The target is a bacterial toxin-antitoxin system antidote component: MTDWQDRISIDPNVCHGRPCIKGTRIWVSLIVDNLAEGISEQELLAAYPQLTIEDIRAALAYAAEMTRERIIPIPAKATGA

The starting antibody Fv, numbered sequentially along each chain, is: VH: EVQLVESGGGLVQPGGSLRLSCAASEFTISSSGMSWVRQAPGKGLEWVSVIYSDGSTYYADSVKGRFTISRDNSKNTLYLQMNSLRAEDTGVYYCARRIIARLDYWGQGTLVTVSS VL: DIQMTQSPSSLSASVGDRVTITCQASQDVRFKLNWYQQKPGKAPKLLIFDISLLSTGVPSRFSASGSGTDFTFTISSLQPEDIATYYCHQLRTDRSTFGQGTRLEIK

Folding the sequences together gives this model.
């Protein structure tokens, strides 16, 4: 019942096949991006009333699973320093 | 329902000052960001300023140094102090509530006319 | 600042037509791209936020999509009450910016 798999949908007709919170059109990546920018869970719940705290935790669990399956290259910053 | 009502617009000569007010109801203005957006006659929308819940403020380059955004939490009211007004500041001024990255509620606007 | 280029600047279409408006950002705005409707003499109204989420009460004929820098707003079947100017708006930066607007008329 608390498994993140029960709260995430991947449906071509919803969110263009990207992972979303089930029953909404809210992308998992939207939730993770906001948290990474310092938006609190409480702020997210206020701004997106259709979300529950369990949905936010499911988005994080999905992202954690993805990091176990994929490696995203980090570009060298030889010129950006 | 959230409501925002602007007031304080009017006719003013170049170099003059005005203070706009935006009275909020059905929410506490200190709990969110608040923005001013203006629209010159026949033109598009131009963002002017924002104040966040933590009190930090930002301004468009065109008004920086002349305009000051502020709020009075005891009156649940947002302000825009406009000094050194110029003809190009003419327009309708809207206040809007900023929730994360959207302006979800807007006031009706108040007209500011700057002309000699 | 992030420049928002909206096209077309004006558009005439018939009732029932599919209408498409585009918006291009000079930098990646992530999910922080919104669409506003402003009917003549009225304040702007939020239609779509976070690229594609419909605001409460907005009819399903309105939709939007895009990513990064390129965004599309669509009215699937134009209605007479859709006469308005439409604006895209990026709020990724504190110094947010609007597109110049698209004035939509019924022909």
């Amino acid at each position: 019942m608390t498994d993140w798999q029960d709260r995430i949908s991947i449906d071509p007709n919803v969110c263009h096949g990207r992972p979303c919170i089930k029953g909404t059109r809210i992308w998992v990546s939207l939730i993770v991006d906001n948290l990474a920018e310092g938006i609190s869970e409480q702020e997210l719940l206020a701004a997106y009333p259709q979300l529950t705290i369990e949905d936010i935790r499911a988005a994080l669990a999905y992202a954690a699973e993805m990091t176990r399956e994929r490696i995203i290259p980090i570009p060298a910053k030889a010129t950006g320093a | 329902e959230v409501q925002l009502v602007e007031s304080g617009g009017g006719l003013v000569q170049p170099g003059g000052s005005l203070r706009l007010s935006c009275a909020a109801s059905e929410f506490t203005i200190s709990s969110s960001g608040m923005s001013w957006v203006r629209q010159a006659p026949g033109k598009g929308l131009e963002w002017v300023s924002v104040i966040y819940s933590d009190g930090s403020t930002y301004y468009a380059d065109s008004v920086k140094g002349r305009f000051t955004i502020s709020r009075d939490n005891s009156k649940n009211t947002l302000y825009l102090q406009m000094n050194s007004l110029r003809a190009e500041d003419t327009g309708v001024y809207y206040c809007a509530r900023r929730i994360i990255a959207r302006l979800d509620y807007w006031g009706q606007g108040t007209l500011v006319t700057v002309s000699s | 600042d992030i420049q928002m280029t909206q096209s077309p600047s004006s558009l005439s279409a018939s009732v029932g037509d599919r209408v498409t408006i585009t918006c291009q950002a000079s930098q990646d705005v992530r999910f922080k791209l919104n669409w506003y409707q402003q009917k003549p003499g009225k304040a702007p109204k939020l239609l779509i936020f976070d690229i594609s989420l419909l605001s409460t009460g907005v009819p399903s004929r309105f939709s939007a999509s895009g990513s990064g820098t390129d965004f599309t707003f669509t009215i699937s079947s134009l209605q007479p009450e859709d006469i308005a100017t439409y604006y895209c708006h990026q709020l990724r930066t504190d110094r947010s910016t609007f597109g110049q607007g698209t004035r939509l008329e019924i022909k």

All structures and binding effects described here come from computation, not experiment.

What happens with histidine in place of light Phe31 and threonine in place of light Ser96? The design ranks higher and becomes the current lead. Phe31 lay against the target's Trp27, Ser29, Leu30 and Asp33, while His31 at this stage keeps only Leu30. Position 96 makes no lasting contact either way. A polar ring may suit the neighborhood of serine and aspartate, but the contacts do not explain the gain.

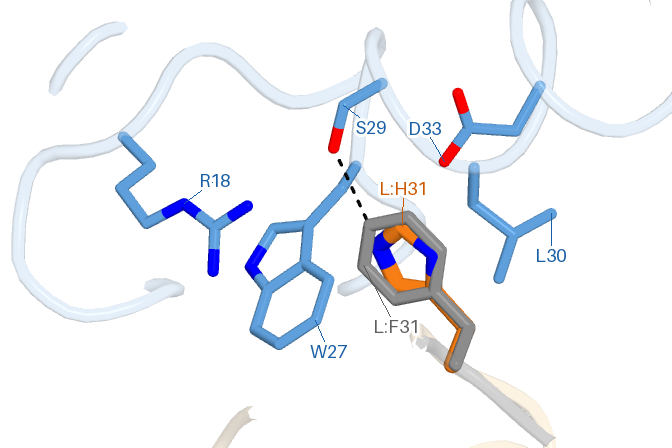
Histidine in place of light Phe31, with the old side chain gray, the new one orange, and target Arg18, Trp27, Ser29, Leu30 and Asp33 blue. In every panel, a dashed line is a polar contact in that particular model; the text goes by what most predictions agree on, which may be fewer bonds.

How does the lead respond to asparagine in place of heavy Arg102 and aspartate in place of light Phe49? The predicted effect is strongly negative, and no reliable bound structure emerges. Arg102 hydrogen-bonded to the backbone of target Ala47, and Phe49 grazed target Tyr48. Asparagine may be too short to make that bond, while aspartate swaps a ring for a charge.

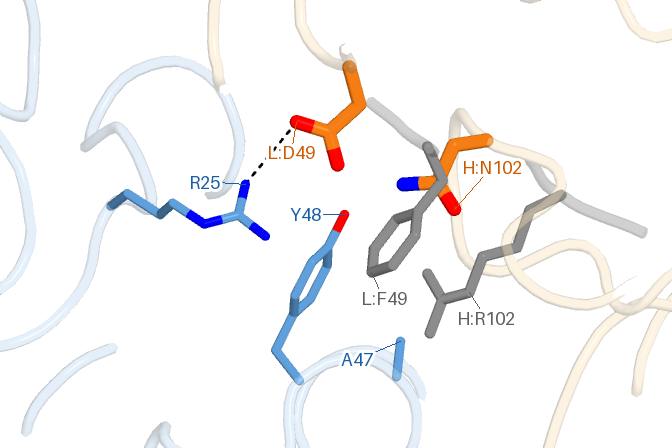
Asparagine in place of heavy Arg102 and aspartate in place of light Phe49, with target Arg25, Ala47 and Tyr48.

What about valine in place of light Lys32, histidine in place of light Asp50 and valine in place of light Ile51? This ranks far lower, with its placement uncertain. On the target, Lys32 formed a salt bridge with Glu37, Asp50 touched Leu30 and hydrogen-bonded to Tyr48, and Ile51 rested on Trp27. Valine cannot form a salt bridge, though any of the three changes could be responsible.

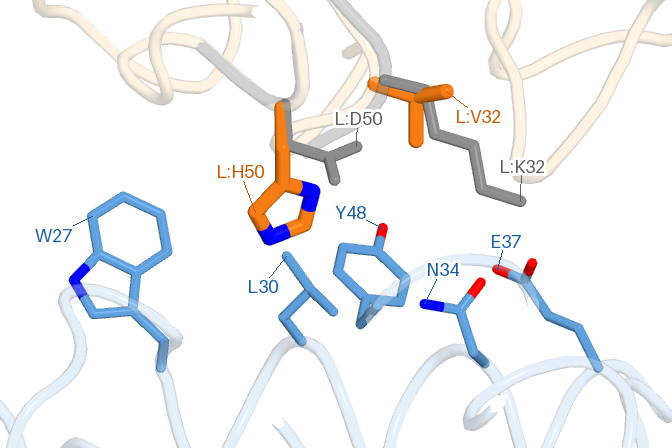
Histidine in place of light Asp50 and valine in place of light Lys32, laid onto the earlier design's pose, with target Trp27, Leu30, Asn34, Glu37 and Tyr48.

Suppose we put valine in place of heavy Ile100 and isoleucine in place of heavy Arg102? The pair is predicted to weaken binding greatly, leaving no trustworthy pose. Ile100 sat against a hydrophobic patch of target Ile39, Leu44 and Ala47. Valine may fill it less well, and isoleucine's side chain cannot supply Arg102's hydrogen bond.

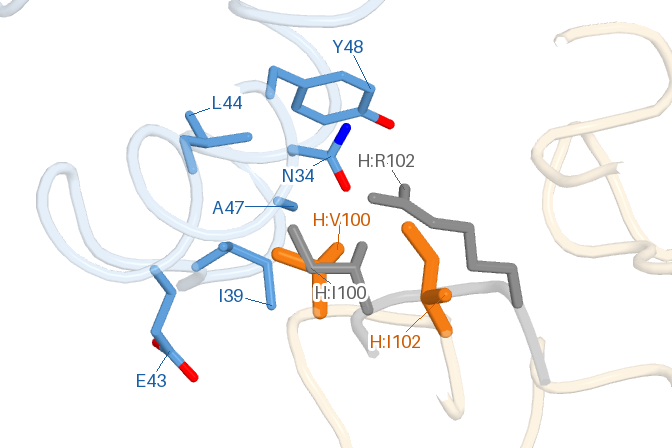
Valine in place of heavy Ile100 and isoleucine in place of heavy Arg102, with target Asn34, Ile39, Glu43, Leu44, Ala47 and Tyr48.

In the light chain's second binding loop, what comes of phenylalanine in place of Asp50, glycine in place of Ile51 and phenylalanine in place of Leu53? The variant ranks far lower and cannot be placed with confidence. Phenylalanine cannot keep Asp50's hydrogen bond to target Tyr48, and glycine offers target Trp27 no side chain. Leu53 lay along target Arg25, where a ring may fit poorly.

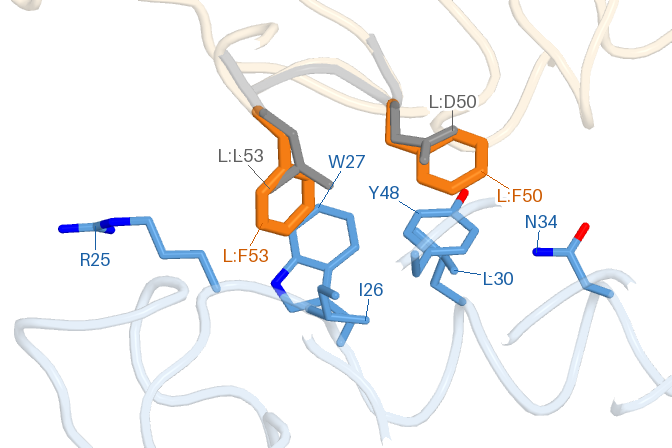
Phenylalanine in place of both light Asp50 and light Leu53, laid onto the earlier design's pose, with target Arg25, Ile26, Trp27, Leu30, Asn34 and Tyr48.

Where do we land with tyrosine in place of heavy Ile100, leucine in place of light Ile51 and tyrosine in place of light Leu53? The predicted effect is sharply negative, with no dependable pose. All three original residues made nonpolar contacts, so the tyrosines may crowd the target's Ala47 patch and its Arg25.

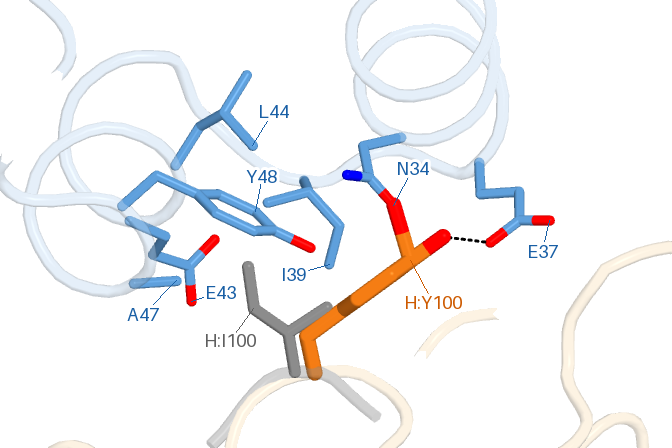
Tyrosine in place of heavy Ile100, with target Asn34, Glu37, Ile39, Glu43, Leu44, Ala47 and Tyr48.

How about leucine in place of heavy Ile100, glutamine in place of light Phe49 and phenylalanine in place of light Leu53? This round ranks far lower, and the docking is unresolved. Leucine matches isoleucine's size but branches differently, which could matter against target Ile39, Leu44 and Ala47. It cannot be blamed alone, since the residues beside target Tyr48 and Arg25 change too.

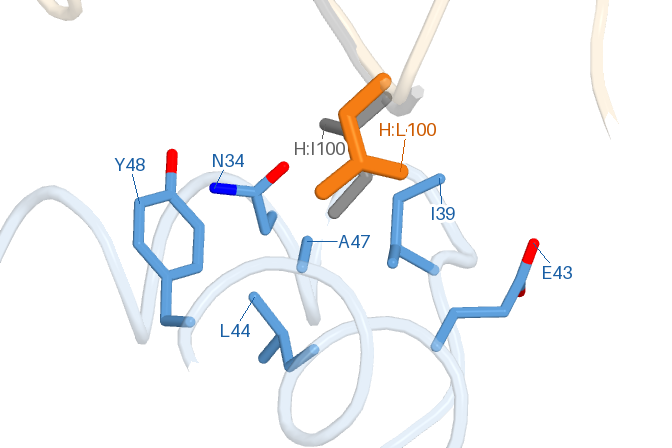
Leucine in place of heavy Ile100, with target Asn34, Ile39, Glu43, Leu44, Ala47 and Tyr48.

What does asparagine do in place of both light Arg30 and light Leu53? Binding is predicted to weaken greatly, and the model settles on no firm arrangement. Arg30 paired with target Glu37, which a neutral amide cannot do through charge. Asparagine also offers less nonpolar surface than leucine to the long side chain of target Arg25.

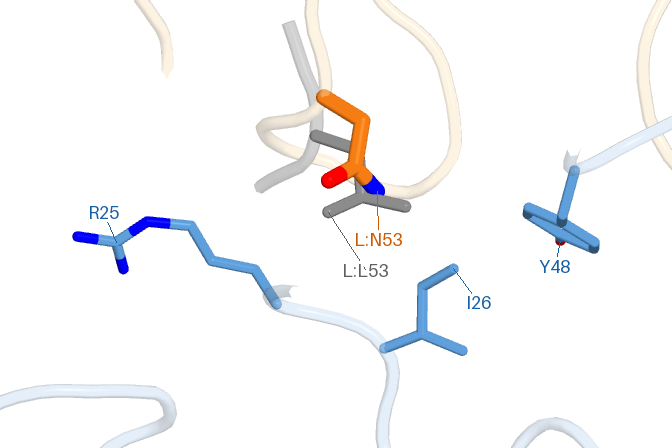
Asparagine in place of light Leu53, with target Arg25, Ile26 and Tyr48.

What follows from serine in place of light Leu54, glycine in place of light Leu91 and lysine in place of light Arg92? The predicted effect is positive, and all three are carried into the current lead. None touches the target steadily, before or after. Elsewhere, light Leu53 gains contacts with target Ile26 and Tyr48, while heavy Ile100 loses target Leu44. The benefit may be indirect, through how the loops settle.

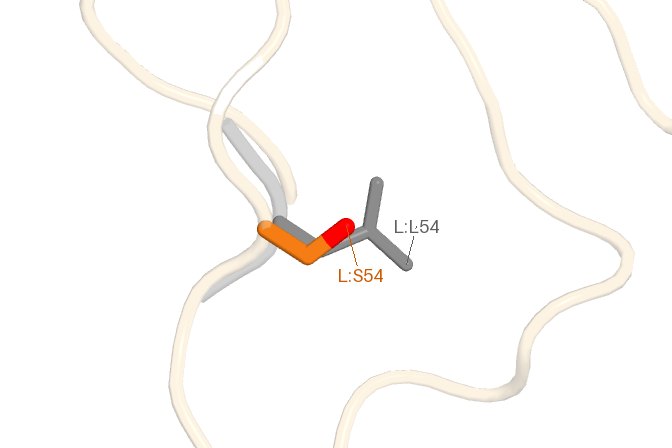
Serine in place of light Leu54, with no target residue close enough to draw.

How does this lead take alanine in place of heavy Ile100, glycine in place of light Phe49 and tyrosine in place of light Asp50? It ranks far lower, with no credible pose. Ile100 touched target Ala47, while Phe49 and Asp50 both met target Tyr48. Two changes strip away contact surface, and the third probably disrupts Asp50's hydrogen bond.

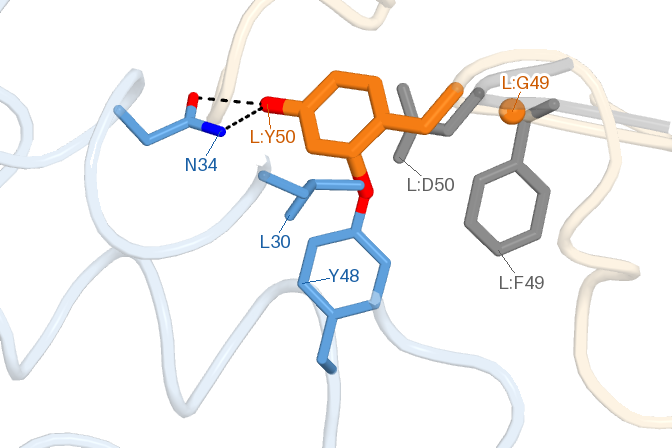
Tyrosine in place of light Asp50 and glycine in place of light Phe49, with target Leu30, Asn34 and Tyr48.

And with tyrosine in place of both light His31 and light Phe49, plus glycine in place of light Ile51? The design ranks lower, so the lead stands. In the lead, His31 now hydrogen-bonds to target Ser29 and Asp33. Tyr31 trades those bonds for one to target Asn34, while still touching target Trp27 and Leu30. Tyr49 keeps the contact with target Tyr48, but Gly51 loses Trp27. These losses seem to outweigh a regained salt bridge between light Arg30 and target Glu37.

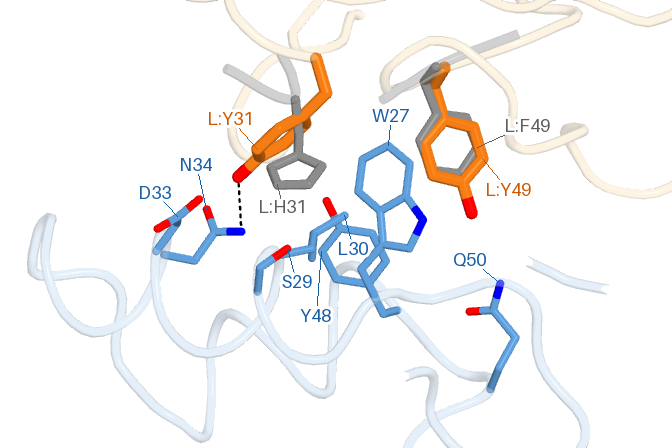
Tyrosine in place of both light His31 and light Phe49, with target Trp27, Ser29, Leu30, Asp33, Asn34, Tyr48 and Gln50.

What is the effect of arginine in place of light Lys32 and phenylalanine in place of light Ile51? The pair is predicted to weaken binding substantially. Yet Arg32 keeps the salt bridge to target Glu37 and adds a hydrogen bond to target Asn34, Phe51 still meets target Trp27, and heavy Ile100 gains target Tyr48. The contacts do not account for the drop, a reminder that more of them need not mean a better fit.

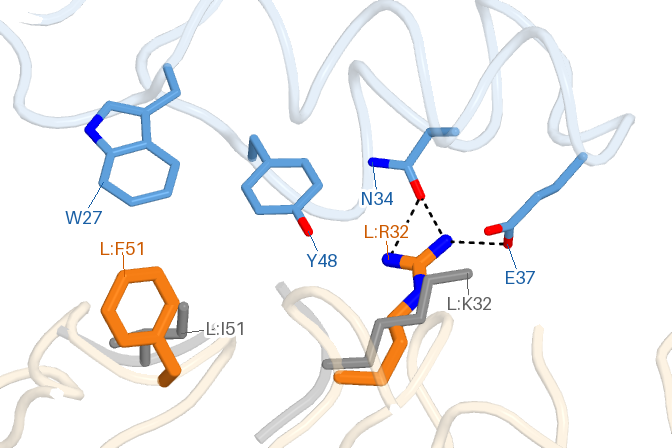
Arginine in place of light Lys32 and phenylalanine in place of light Ile51, with target Trp27, Asn34, Glu37 and Tyr48.

What if we use valine in place of heavy Ile100 and arginine in place of light Asp50? The result ranks far lower, and its binding position is unclear. Valine trims the side chain facing target Ala47. Arginine puts a long, positive side chain where a short, negative one fitted against target Leu30 and Tyr48.

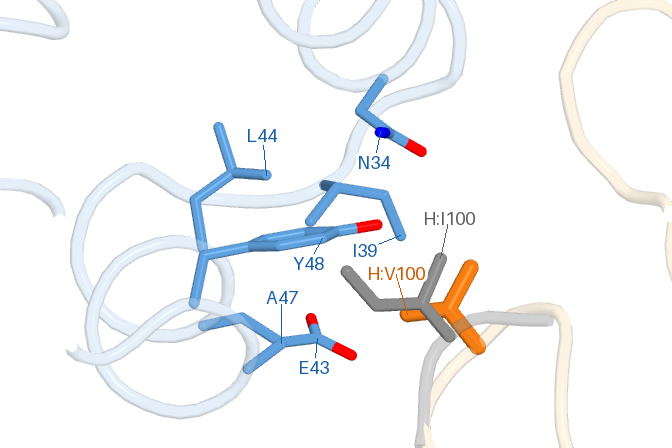
Valine in place of heavy Ile100, laid onto the earlier design's pose, with target Asn34, Ile39, Glu43, Leu44, Ala47 and Tyr48.

How do leucine in place of light Phe49 and phenylalanine in place of light Leu53 fare? The predicted effect is heavily negative, with no reliable complex. Both residues bordered target Tyr48, and Leu53 also met target Arg25 and Ile26. The swap preserves hydrophobic character, which suggests that shape matters here.

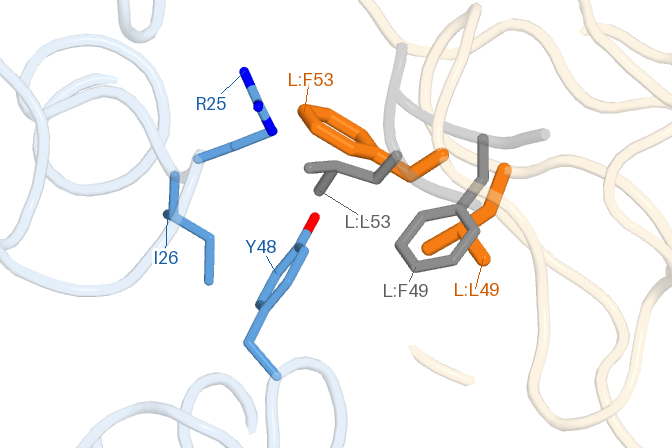
Phenylalanine in place of light Leu53 and leucine in place of light Phe49, with target Arg25, Ile26 and Tyr48.

What results from alanine in place of heavy Ile100, histidine in place of light Lys32 and valine in place of light Asp50? This ranks far lower, without a convincing pose. Alanine offers less surface to target Ala47, the shorter and mostly neutral histidine is unlikely to keep the salt bridge to target Glu37, and valine's side chain cannot hydrogen-bond to target Tyr48.

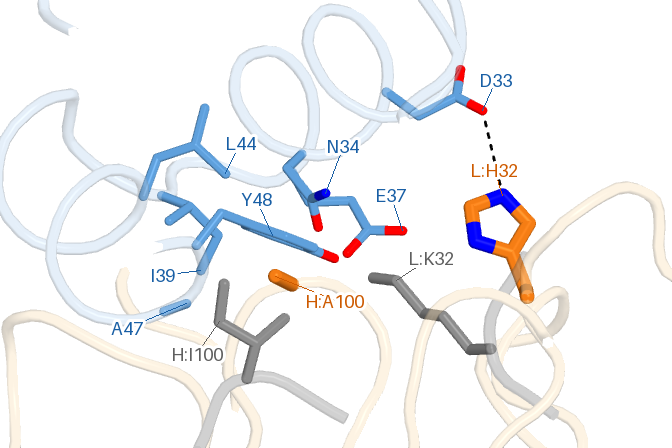
Alanine in place of heavy Ile100 and histidine in place of light Lys32, with target Asp33, Asn34, Glu37, Ile39, Leu44, Ala47 and Tyr48.

What do we get with serine in place of heavy Thr28, methionine in place of light Leu33 and histidine in place of light Ser52? The trio is predicted to strengthen binding and becomes the current lead. Positions 28 and 33 have no steady target contact before or after. Ser52 only brushed target Trp27, whereas His52 nestles against target His16, Arg25 and Trp27. It hydrogen-bonds to His16 and Arg25, with further bonds involving its own backbone and that of Arg25. A ring that both packs and bonds is the likeliest source of the gain, though it is not tested alone.

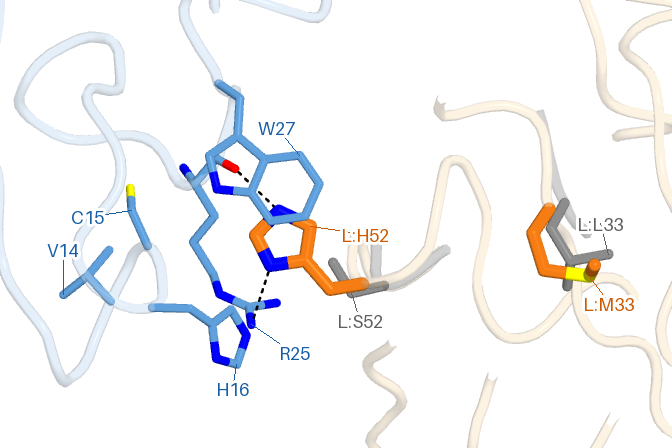
Histidine in place of light Ser52 and methionine in place of light Leu33, with target Val14, Cys15, His16, Arg25 and Trp27.

That design is the best overall, ranking far higher than the start with a confidently predicted interface: VH: EVQLVESGGGLVQPGGSLRLSCAASEFSISSSGMSWVRQAPGKGLEWVSVIYSDGSTYYADSVKGRFTISRDNSKNTLYLQMNSLRAEDTGVYYCARRIIARLDYWGQGTLVTVSS VL: DIQMTQSPSSLSASVGDRVTITCQASQDVRHKMNWYQQKPGKAPKLLIFDIHLSSTGVPSRFSASGSGTDFTFTISSLQPEDIATYYCHQGKTDRTTFGQGTRLEIK

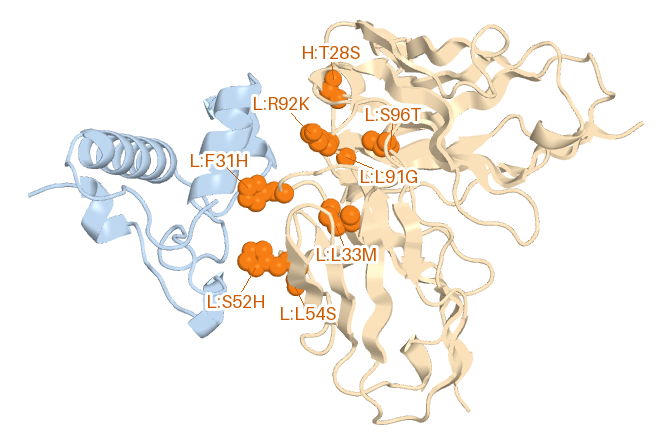
The whole final complex, with the target pale blue, the binder pale orange and side chains that differ from the start as orange spheres.

The predictions favor a binder whose light chain carries most of the interface. Histidines suit both sides of target Trp27: light His52 bonds to target His16 and Arg25, and light His31 to target Arg18, Ser29 and Asp33. Positive side chains suit the target's acidic helix, where light Arg30 ends up paired with Asp33 and light Lys32 meets Glu37 and Asn34.

Around target Tyr48, the predictions favor a ring at light 49, a short hydrogen-bonding aspartate at light 50 and leucine at light 53, with isoleucine at light 51 against target Trp27. The heavy chain covers target Ala47 with nonpolar Ile99 and Ile100, while heavy Arg102 bonds to its backbone.

They argue against removing these charges or reshaping these nonpolar contacts, even conservatively. Every variant altering heavy Ile100 or Arg102, or light Lys32, Asp50 or Leu53, ranks far lower, although always alongside other changes. The predicted gains come from rounds that leave those residues alone, introducing histidine beside polar target groups or changing positions with no steady target contact.